Mutating a minibinder against an actinomycete ester cyclase

The starting design was a 93-residue helical minibinder that lay with its first and third helices against an ester cyclase from Actinomycetes.

Target sequence: MKDLVVQMISLLSDLVCTIDVGPLVDGDHVVVRWVATGHYGGGMPGAGAPVGREMTFHGTGILRIANDRVIEYWLNADTLDLMTQLPVGAG

Starting binder sequence: SSKKEAAIIKARVIVSAALDMLEFQIEKQIKKSAGNKKAVKELKKLLKEIKKLKKENKKDMKKPPDMEKLKKILEKLIEILLKFLKVIFRLSQ

Predicted complex (target, then binder):
Amino acid sequence: MKDLVVQMISLLSDLVCTIDVGPLVDGDHVVVRWVATGHYGGGMPGAGAPVGREMTFHGTGILRIANDRVIEYWLNADTLDLMTQLPVGAG
Amino acid sequence: SSKKEAAIIKARVIVSAALDMLEFQIEKQIKKSAGNKKAVKELKKLLKEIKKLKKENKKDMKKPPDMEKLKKILEKLIEILLKFLKVIFRLSQ
């Protein structure tokens, strides 16, 4: 099944990303905390938010390399951020 | 300064590897999506963006370590990755 984070991101257009912490580099790891802004395009069942609402959310990316190859990538996004920006009528 | 500079140089190598991996994944997805013209068009735009970013990183690797530039390249990498995940999710519907 698809990640809820990816599902929510799929509903956003005009994604722009900036880094608010890092990059932090230690050994074979690079870690960033990023913030992304997009606009709601509709399509979330039960959502009361108008199409075009600007939404901002944070996430963390971690890259690990071995032998000049990426051996691990971790992407996490704060779904709570996205959920709190969604519909007035959901409660 | 030398510790911070070494970290930037290491990160450039890691970013280069990450760019190669993402490019490969986008190319693979284009082949898998041959019957979906809209998805292929979106993926080709991302592929063009990643190729441009690879050139940018290669130029940066020839210059003295620059944290601001590394940060900008990473921001673009993450942006492309998020756009790619968006396309993949829609294709899985």

Binder helix 1 covered target Val25, Asp28 and a hydrophobic patch including Leu63, Ile65 and Val70. Helix 3 ran from target Pro23, along the strand bearing Cys17 and Ile19, to the helix bearing Val6 and Ser10. All structures and binding outcomes here were computed predictions, not assay results. Every mutation was in the binder, and each variant was built on and compared with the current lead, initially the starting design.

1. The first variant combined p.Lys10Arg in helix 1 with p.Glu79Val in helix 3. Lys10 had touched target Val25 and Asp28, and Glu79 target Leu15 and Val16. The predicted call was enhanced binding, and both mutations were kept. Arg10 added a salt bridge to target Asp28 and a hydrogen bond to the Gly27 backbone, while Val79 met target Val16 and Cys17. Either better polar anchoring or a better hydrophobic match could have been responsible.

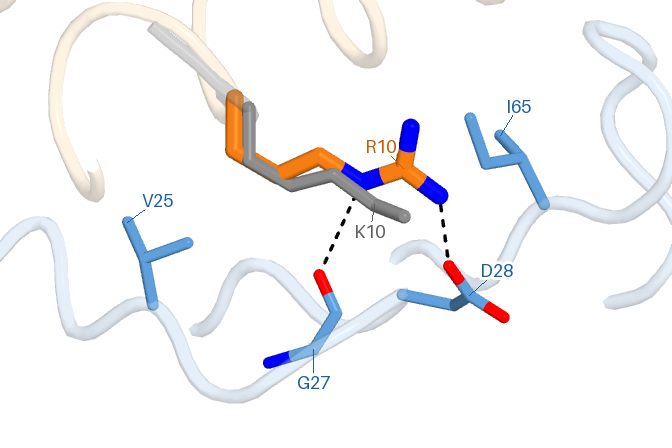
The p.Lys10Arg site, with the old side chain gray, the new one orange, and target Val25, Gly27, Asp28 and Ile65 blue. The close-ups each come from a single predicted structure, whose polar contacts are dashed; some don't hold up in repeat predictions, and the text doesn't count them.

2. Next came p.Ala7Ser, beside target Val25, and p.Glu75Asp, where glutamate lay along target Cys17, Thr18 and Ile19. The pair rendered the modelled binder less sticky and was dropped. Ser7 still touched Val25. Asp75 kept a hydrogen bond to the target's Ile19 backbone but lost its packing against that residue, perhaps because aspartate is one carbon shorter.

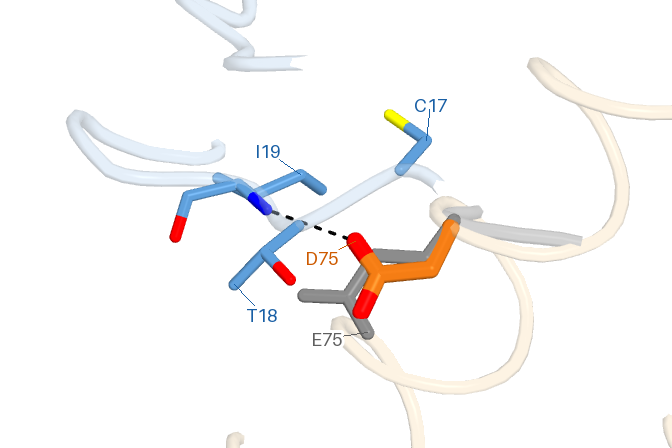
The p.Glu75Asp site with target Cys17, Thr18 and Ile19.

3. Met21 rested on target Val70, while Lys83 had no lasting contact. Introducing p.Met21Gln and p.Lys83Gln was predicted to leave binding about the same, so the current lead stayed. Gln21 still met Val70 and Gln83 only grazed target Leu15, suggesting that little was gained or lost.

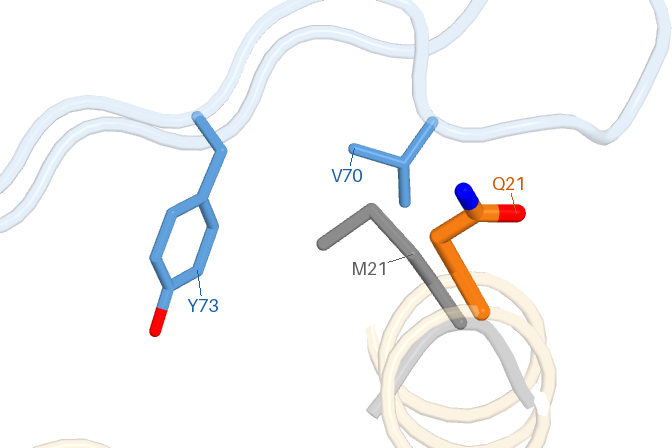
The p.Met21Gln site with target Val70 and Tyr73.

4. The mutation p.Met21Phe replaced the same methionine, and p.Phe89Trp altered the ring facing target Val6, Gln7 and Ser10. With both introduced, predicted binding improved, and both were carried forward. Phe21 reached target Tyr73 as well as Val70, and Trp89 kept its predecessor's partners. The larger rings plausibly buried more surface.

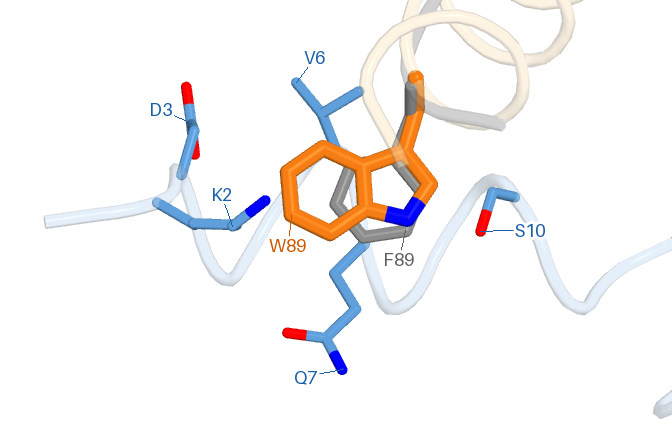
The p.Phe89Trp site with target Asp3, Val6, Gln7 and Ser10.

5. This variant paired p.Ala18Gly, against target Leu63, with p.Lys71His, against target Pro23. Modelled in complex, it was seemingly a stronger binder and became the current lead. His71 met target Ile19 and hydrogen-bonded to the Gly22 backbone, while Gly18 only brushed target Leu63 and Val70. Binder Leu74 also reached target Val32, so the helices may have settled more snugly.

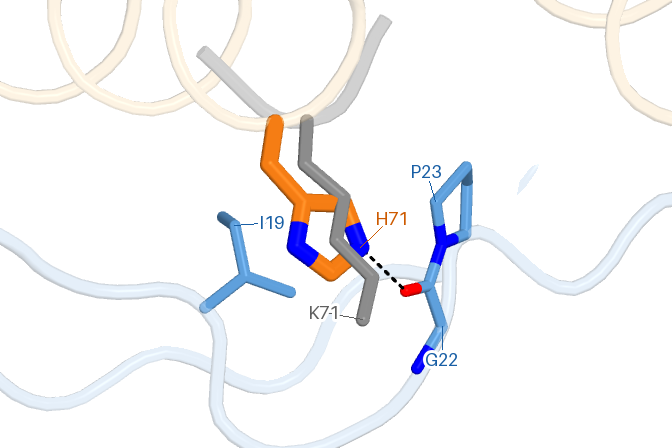
The p.Lys71His site with target Ile19, Gly22 and Pro23.

6. The mutation p.Arg10Met removed the arginine bonded to target Gly27 and Asp28, and p.Leu85Asn replaced a leucine skimming target Val6 and Leu75. The predicted call was greatly reduced binding, and neither was kept. No reliable arrangement emerged. Methionine cannot form a salt bridge, a plausible cause, though asparagine may also have unsettled helix 3.

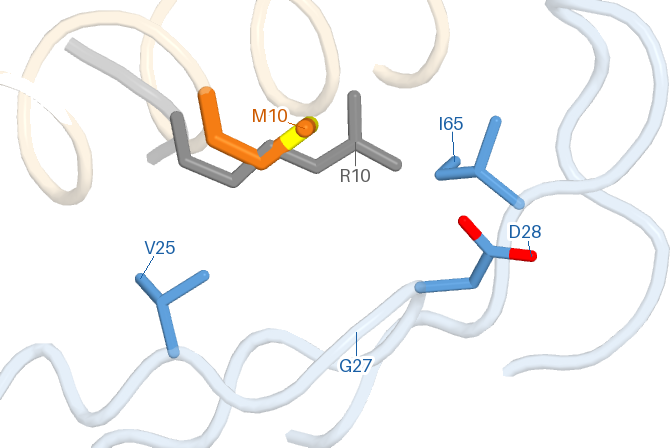
The p.Arg10Met site with target Val25, Gly27, Asp28 and Ile65.

7. Ala17 touched target Arg69, and Leu70 target Pro23. Together, p.Ala17Arg and p.Leu70Val rendered the modelled binder far less sticky and were discarded. Arg17 formed a salt bridge with target Asp68, but binder Arg10 lost its bonds to Gly27 and Asp28, and Val70 of the binder fell short of Pro23. The new charge pair apparently could not repay those losses.

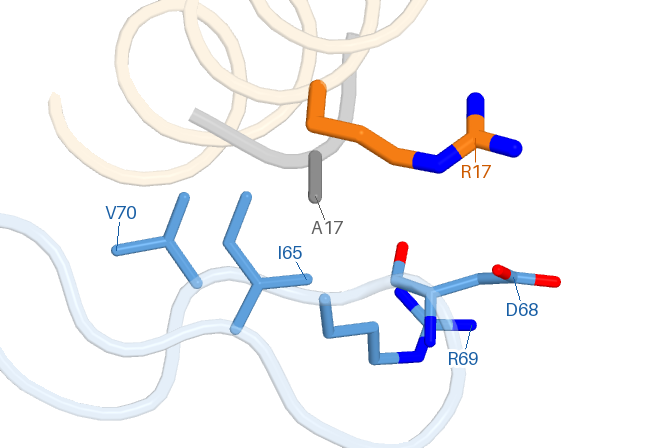
The p.Ala17Arg site with target Ile65, Asp68, Arg69 and Val70.

8. Leu74 nestled among target Ile19, Pro23 and Val32, and Leu82 against target Trp34. Introducing p.Leu74Phe and p.Leu82Ile lowered predicted binding sharply, so the current lead stood. The complex was too uncertain to assign contacts. A rigid ring at 74, or branching near the backbone at 82, may have spoiled a close fit.

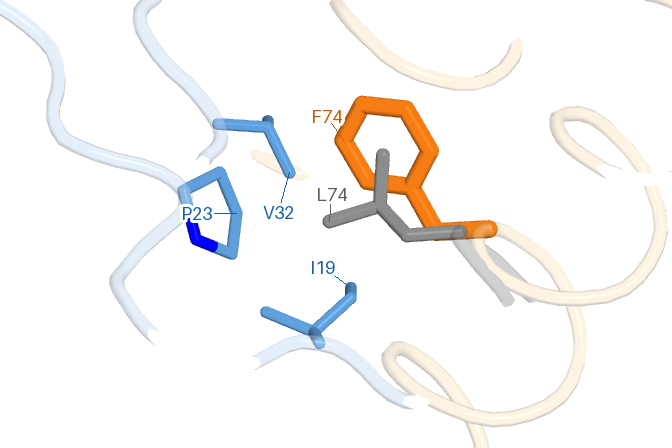
The p.Leu74Phe site with target Ile19, Pro23 and Val32.

9. Both p.Ala11Met and p.Leu70Pro changed residues touching target Pro23. With these introduced, predicted binding weakened greatly, and they were dropped. Met11 kept that contact, Pro70 did not, and binder Arg10 lost its salt bridge. Proline lacks the backbone NH that a helix needs, and methionine's bulk may have displaced helix 1.

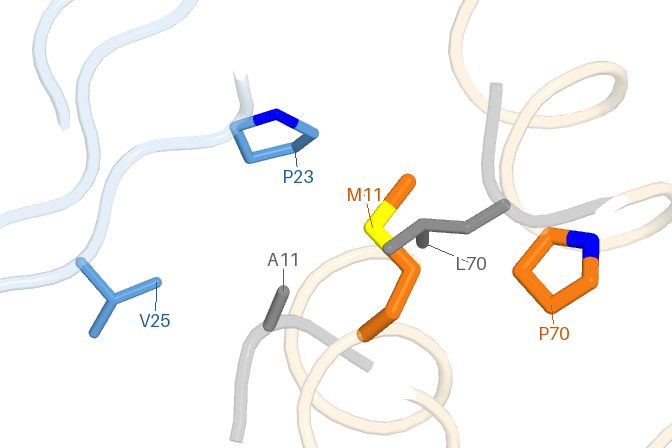
The p.Ala11Met and p.Leu70Pro sites with target Pro23 and Val25.

10. The mutation p.Leu74Ile revisited the site among target Ile19, Pro23 and Val32, while p.Trp89Tyr changed the ring over target Asp3, Val6, Gln7 and Ser10. The modelled variant seemed no different as a binder and was not adopted. Ile74 kept all its partners, and Tyr89 gave up only Asp3. Conserving size at 74 and aromatic character at 89 was apparently enough.

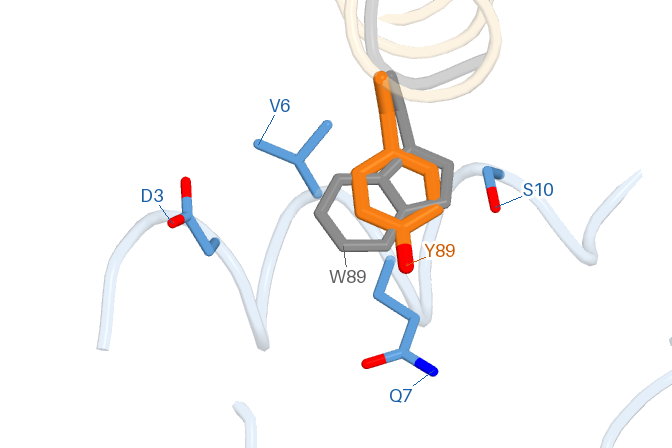
The p.Trp89Tyr site with target Asp3, Val6, Gln7 and Ser10.

11. Here p.Arg10Leu replaced the partner of target Gly27 and Asp28, and p.Phe21Met removed the ring against target Val70 and Tyr73. The predicted call was much weaker binding, without a dependable docking position, and both were rejected. Methionine had served at 21 in earlier leads, so suspicion fell mainly on losing arginine's polar bonds.

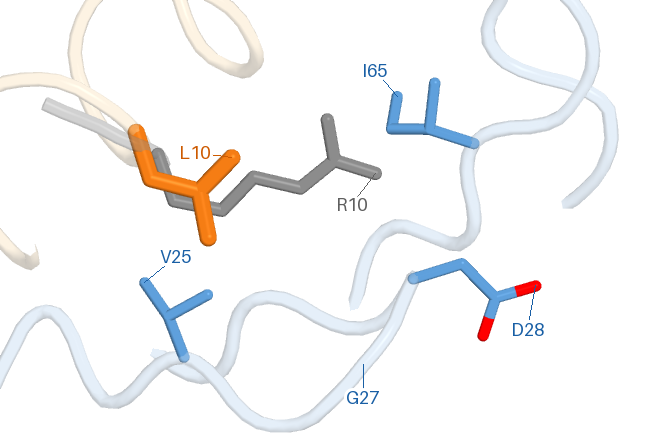
The p.Arg10Leu site with target Val25, Gly27, Asp28 and Ile65.

12. Lys83 had no regular partner, and Leu85 only skimmed target Val6 and Leu75. The mutations p.Lys83Glu and p.Leu85Arg rendered the modelled binder stickier, and both joined the current lead. Glu83 grazed target Leu15, and Arg85 touched as lightly as leucine had. Small contacts came and went elsewhere, but none clearly explained the gain.

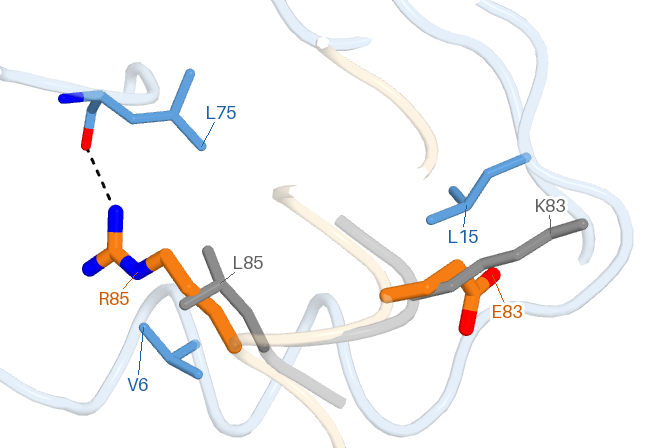
The p.Leu85Arg and p.Lys83Glu sites with target Val6, Leu15 and Leu75.

13. Leu70 leaned on target Pro23, and Glu75 on the target strand from Cys17 to Ile19. Introducing p.Leu70Arg and p.Glu75Asp cut predicted binding severely, and neither was retained. No trustworthy complex formed in the model. Placing a charge at a nonpolar contact may have compounded the shortening at 75.

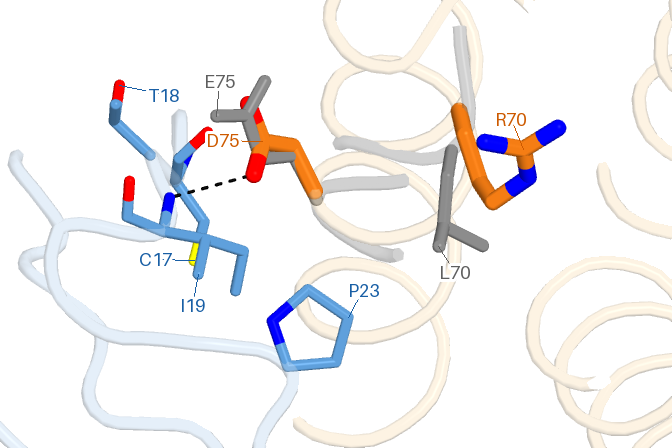
The p.Glu75Asp and p.Leu70Arg sites with target Cys17, Thr18, Ile19 and Pro23.

14. The mutation p.Ala7Ser, beside target Val25, returned with p.Val79Leu, over target Leu15, Val16 and Cys17. With these introduced, predicted binding stayed about the same, as did the current lead. Both new residues kept the old partners. Serine thus seemed tolerated at 7, pointing to Asp75 as the likelier liability in variant 2.

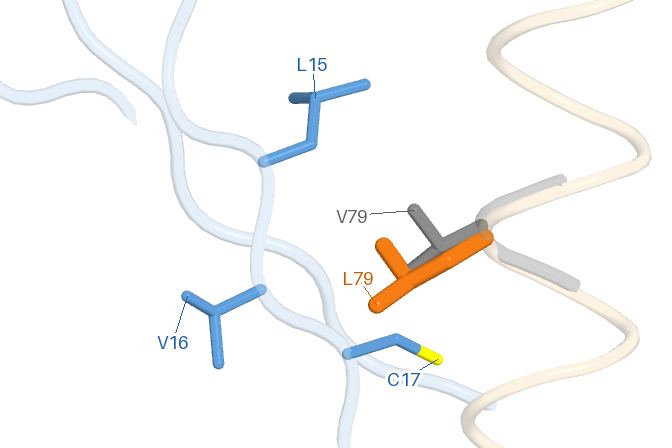
The p.Val79Leu site with target Leu15, Val16 and Cys17.

15. This variant carried p.Arg10His, facing target Val25, Gly27 and Asp28, and p.Leu81Pro, facing target Tyr73 and Leu75. In the model it seemed a far weaker binder and was set aside. His10 kept the Gly27 hydrogen bond but not the salt bridge. Pro81 kept its partners yet probably distorted helix 3, since binder Val79 and Leu82 both lost target Leu15.

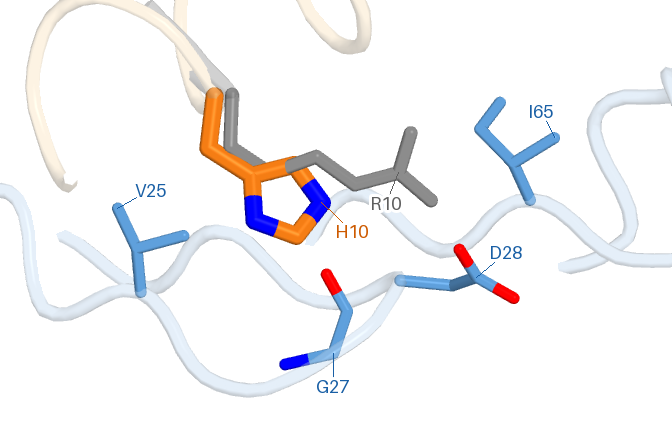
The p.Arg10His site with target Val25, Gly27, Asp28 and Ile65.

16. The mutation p.Ala7Leu sat beside target Val25, and p.Lys86Arg changed a lysine that touched target Ile9 and Ser10 and hydrogen-bonded to the Leu12 backbone. The predicted call was reduced binding, so both were dropped. Leu7 gained no partners, while Arg86 kept the hydrogen bond but lost Ile9. Either bulkier side chain may have fitted less well.

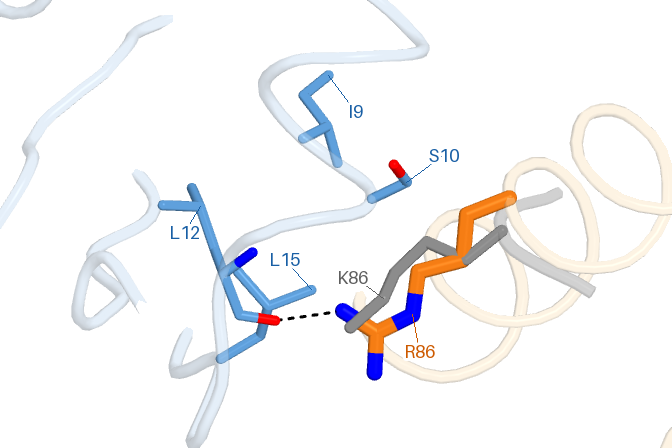
The p.Lys86Arg site with target Ile9, Ser10, Leu12 and Leu15.

17. Arg10 held target Gly27 and Asp28, and Leu82 lay against target Leu15, Trp34 and Leu75. Together, p.Arg10Phe and p.Leu82Ile rendered the modelled binder much less sticky and were abandoned. Its placement was uncertain. Phenylalanine cannot supply arginine's charge, but Ile82 had also appeared in variant 8, so either could have done the damage.

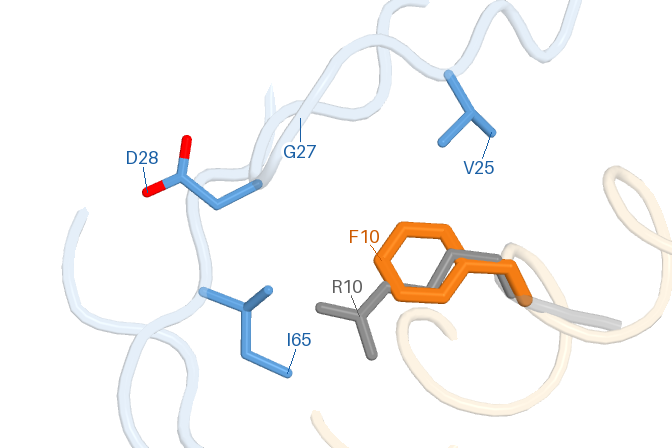
The p.Arg10Phe site with target Val25, Gly27, Asp28 and Ile65.

18. Leu74 touched target Pro23 and Val32, and Glu75 the target strand from Cys17 to Ile19. Introducing p.Leu74Tyr and p.Glu75Asp lowered predicted binding steeply, leaving the current lead in place. The model gave no convincing fit. Tyrosine may have crowded this hydrophobic site, on top of aspartate's shorter reach.

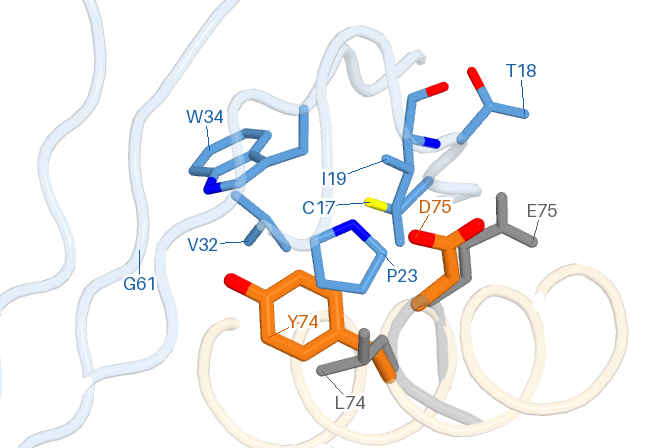
The p.Leu74Tyr and p.Glu75Asp variant laid onto the current lead's pose, with target Cys17, Ile19, Pro23, Val32 and Trp34.

19. The mutations p.Leu74Trp and p.Glu75Gln replaced the same neighbors of target Pro23, Val32 and the Cys17 strand. With both introduced, predicted binding weakened greatly, and neither was kept. Trp74 reached target Ile19, Val30, Val32 and Leu63 but left Pro23, and Gln75 added a hydrogen bond to the target's Cys17 backbone. Binder Ala7 lost target Val25, hinting that the large ring shifted the binder despite these extra contacts.

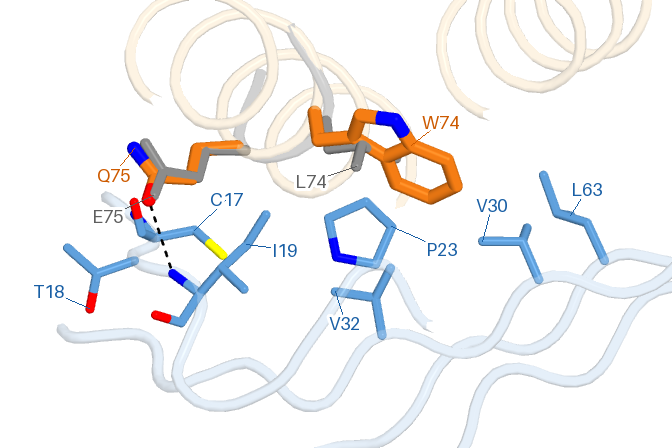
The p.Glu75Gln and p.Leu74Trp sites with target Cys17, Ile19, Pro23, Val30, Val32 and Leu63.

The best design was variant 12, predicted to bind far better than the start and modelled with a confident interface. It carried p.Lys10Arg, p.Ala18Gly, p.Met21Phe, p.Lys71His, p.Glu79Val, p.Lys83Glu, p.Leu85Arg and p.Phe89Trp.

Final binder sequence: SSKKEAAIIRARVIVSAGLDFLEFQIEKQIKKSAGNKKAVKELKKLLKEIKKLKKENKKDMKKPPDMEKLHKILEKLIVILLEFRKVIWRLSQ

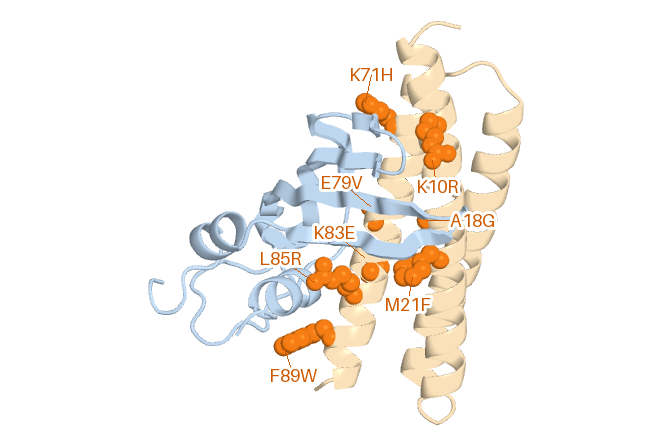
The final complex, with the target pale blue, the binder pale orange and side chains differing from the start as orange spheres.

Because mutations came in pairs, the preferences at single positions remained inferences. On binder helix 1, the predictions favored arginine at 10 for target Gly27 and Asp28, a small residue at 7, Ile14 on the hydrophobic patch, and phenylalanine at 21 against target Val70 and Tyr73.

On helix 3, they favored leucine at 70 and leucine or isoleucine at 74 around target Pro23, with His71, Glu75 and Lys86 hydrogen-bonding to the target's backbone. Aliphatic residues suited 78, 79, 81 and 82, across target Leu15, Cys17, Trp34 and Tyr73, and an aromatic ring suited 89 against the target's Val6 helix. The predictions disfavored variants that gave up Arg10 or Leu70, put a ring at 74, shortened Glu75, carried isoleucine at 82 or placed proline in the binding helix.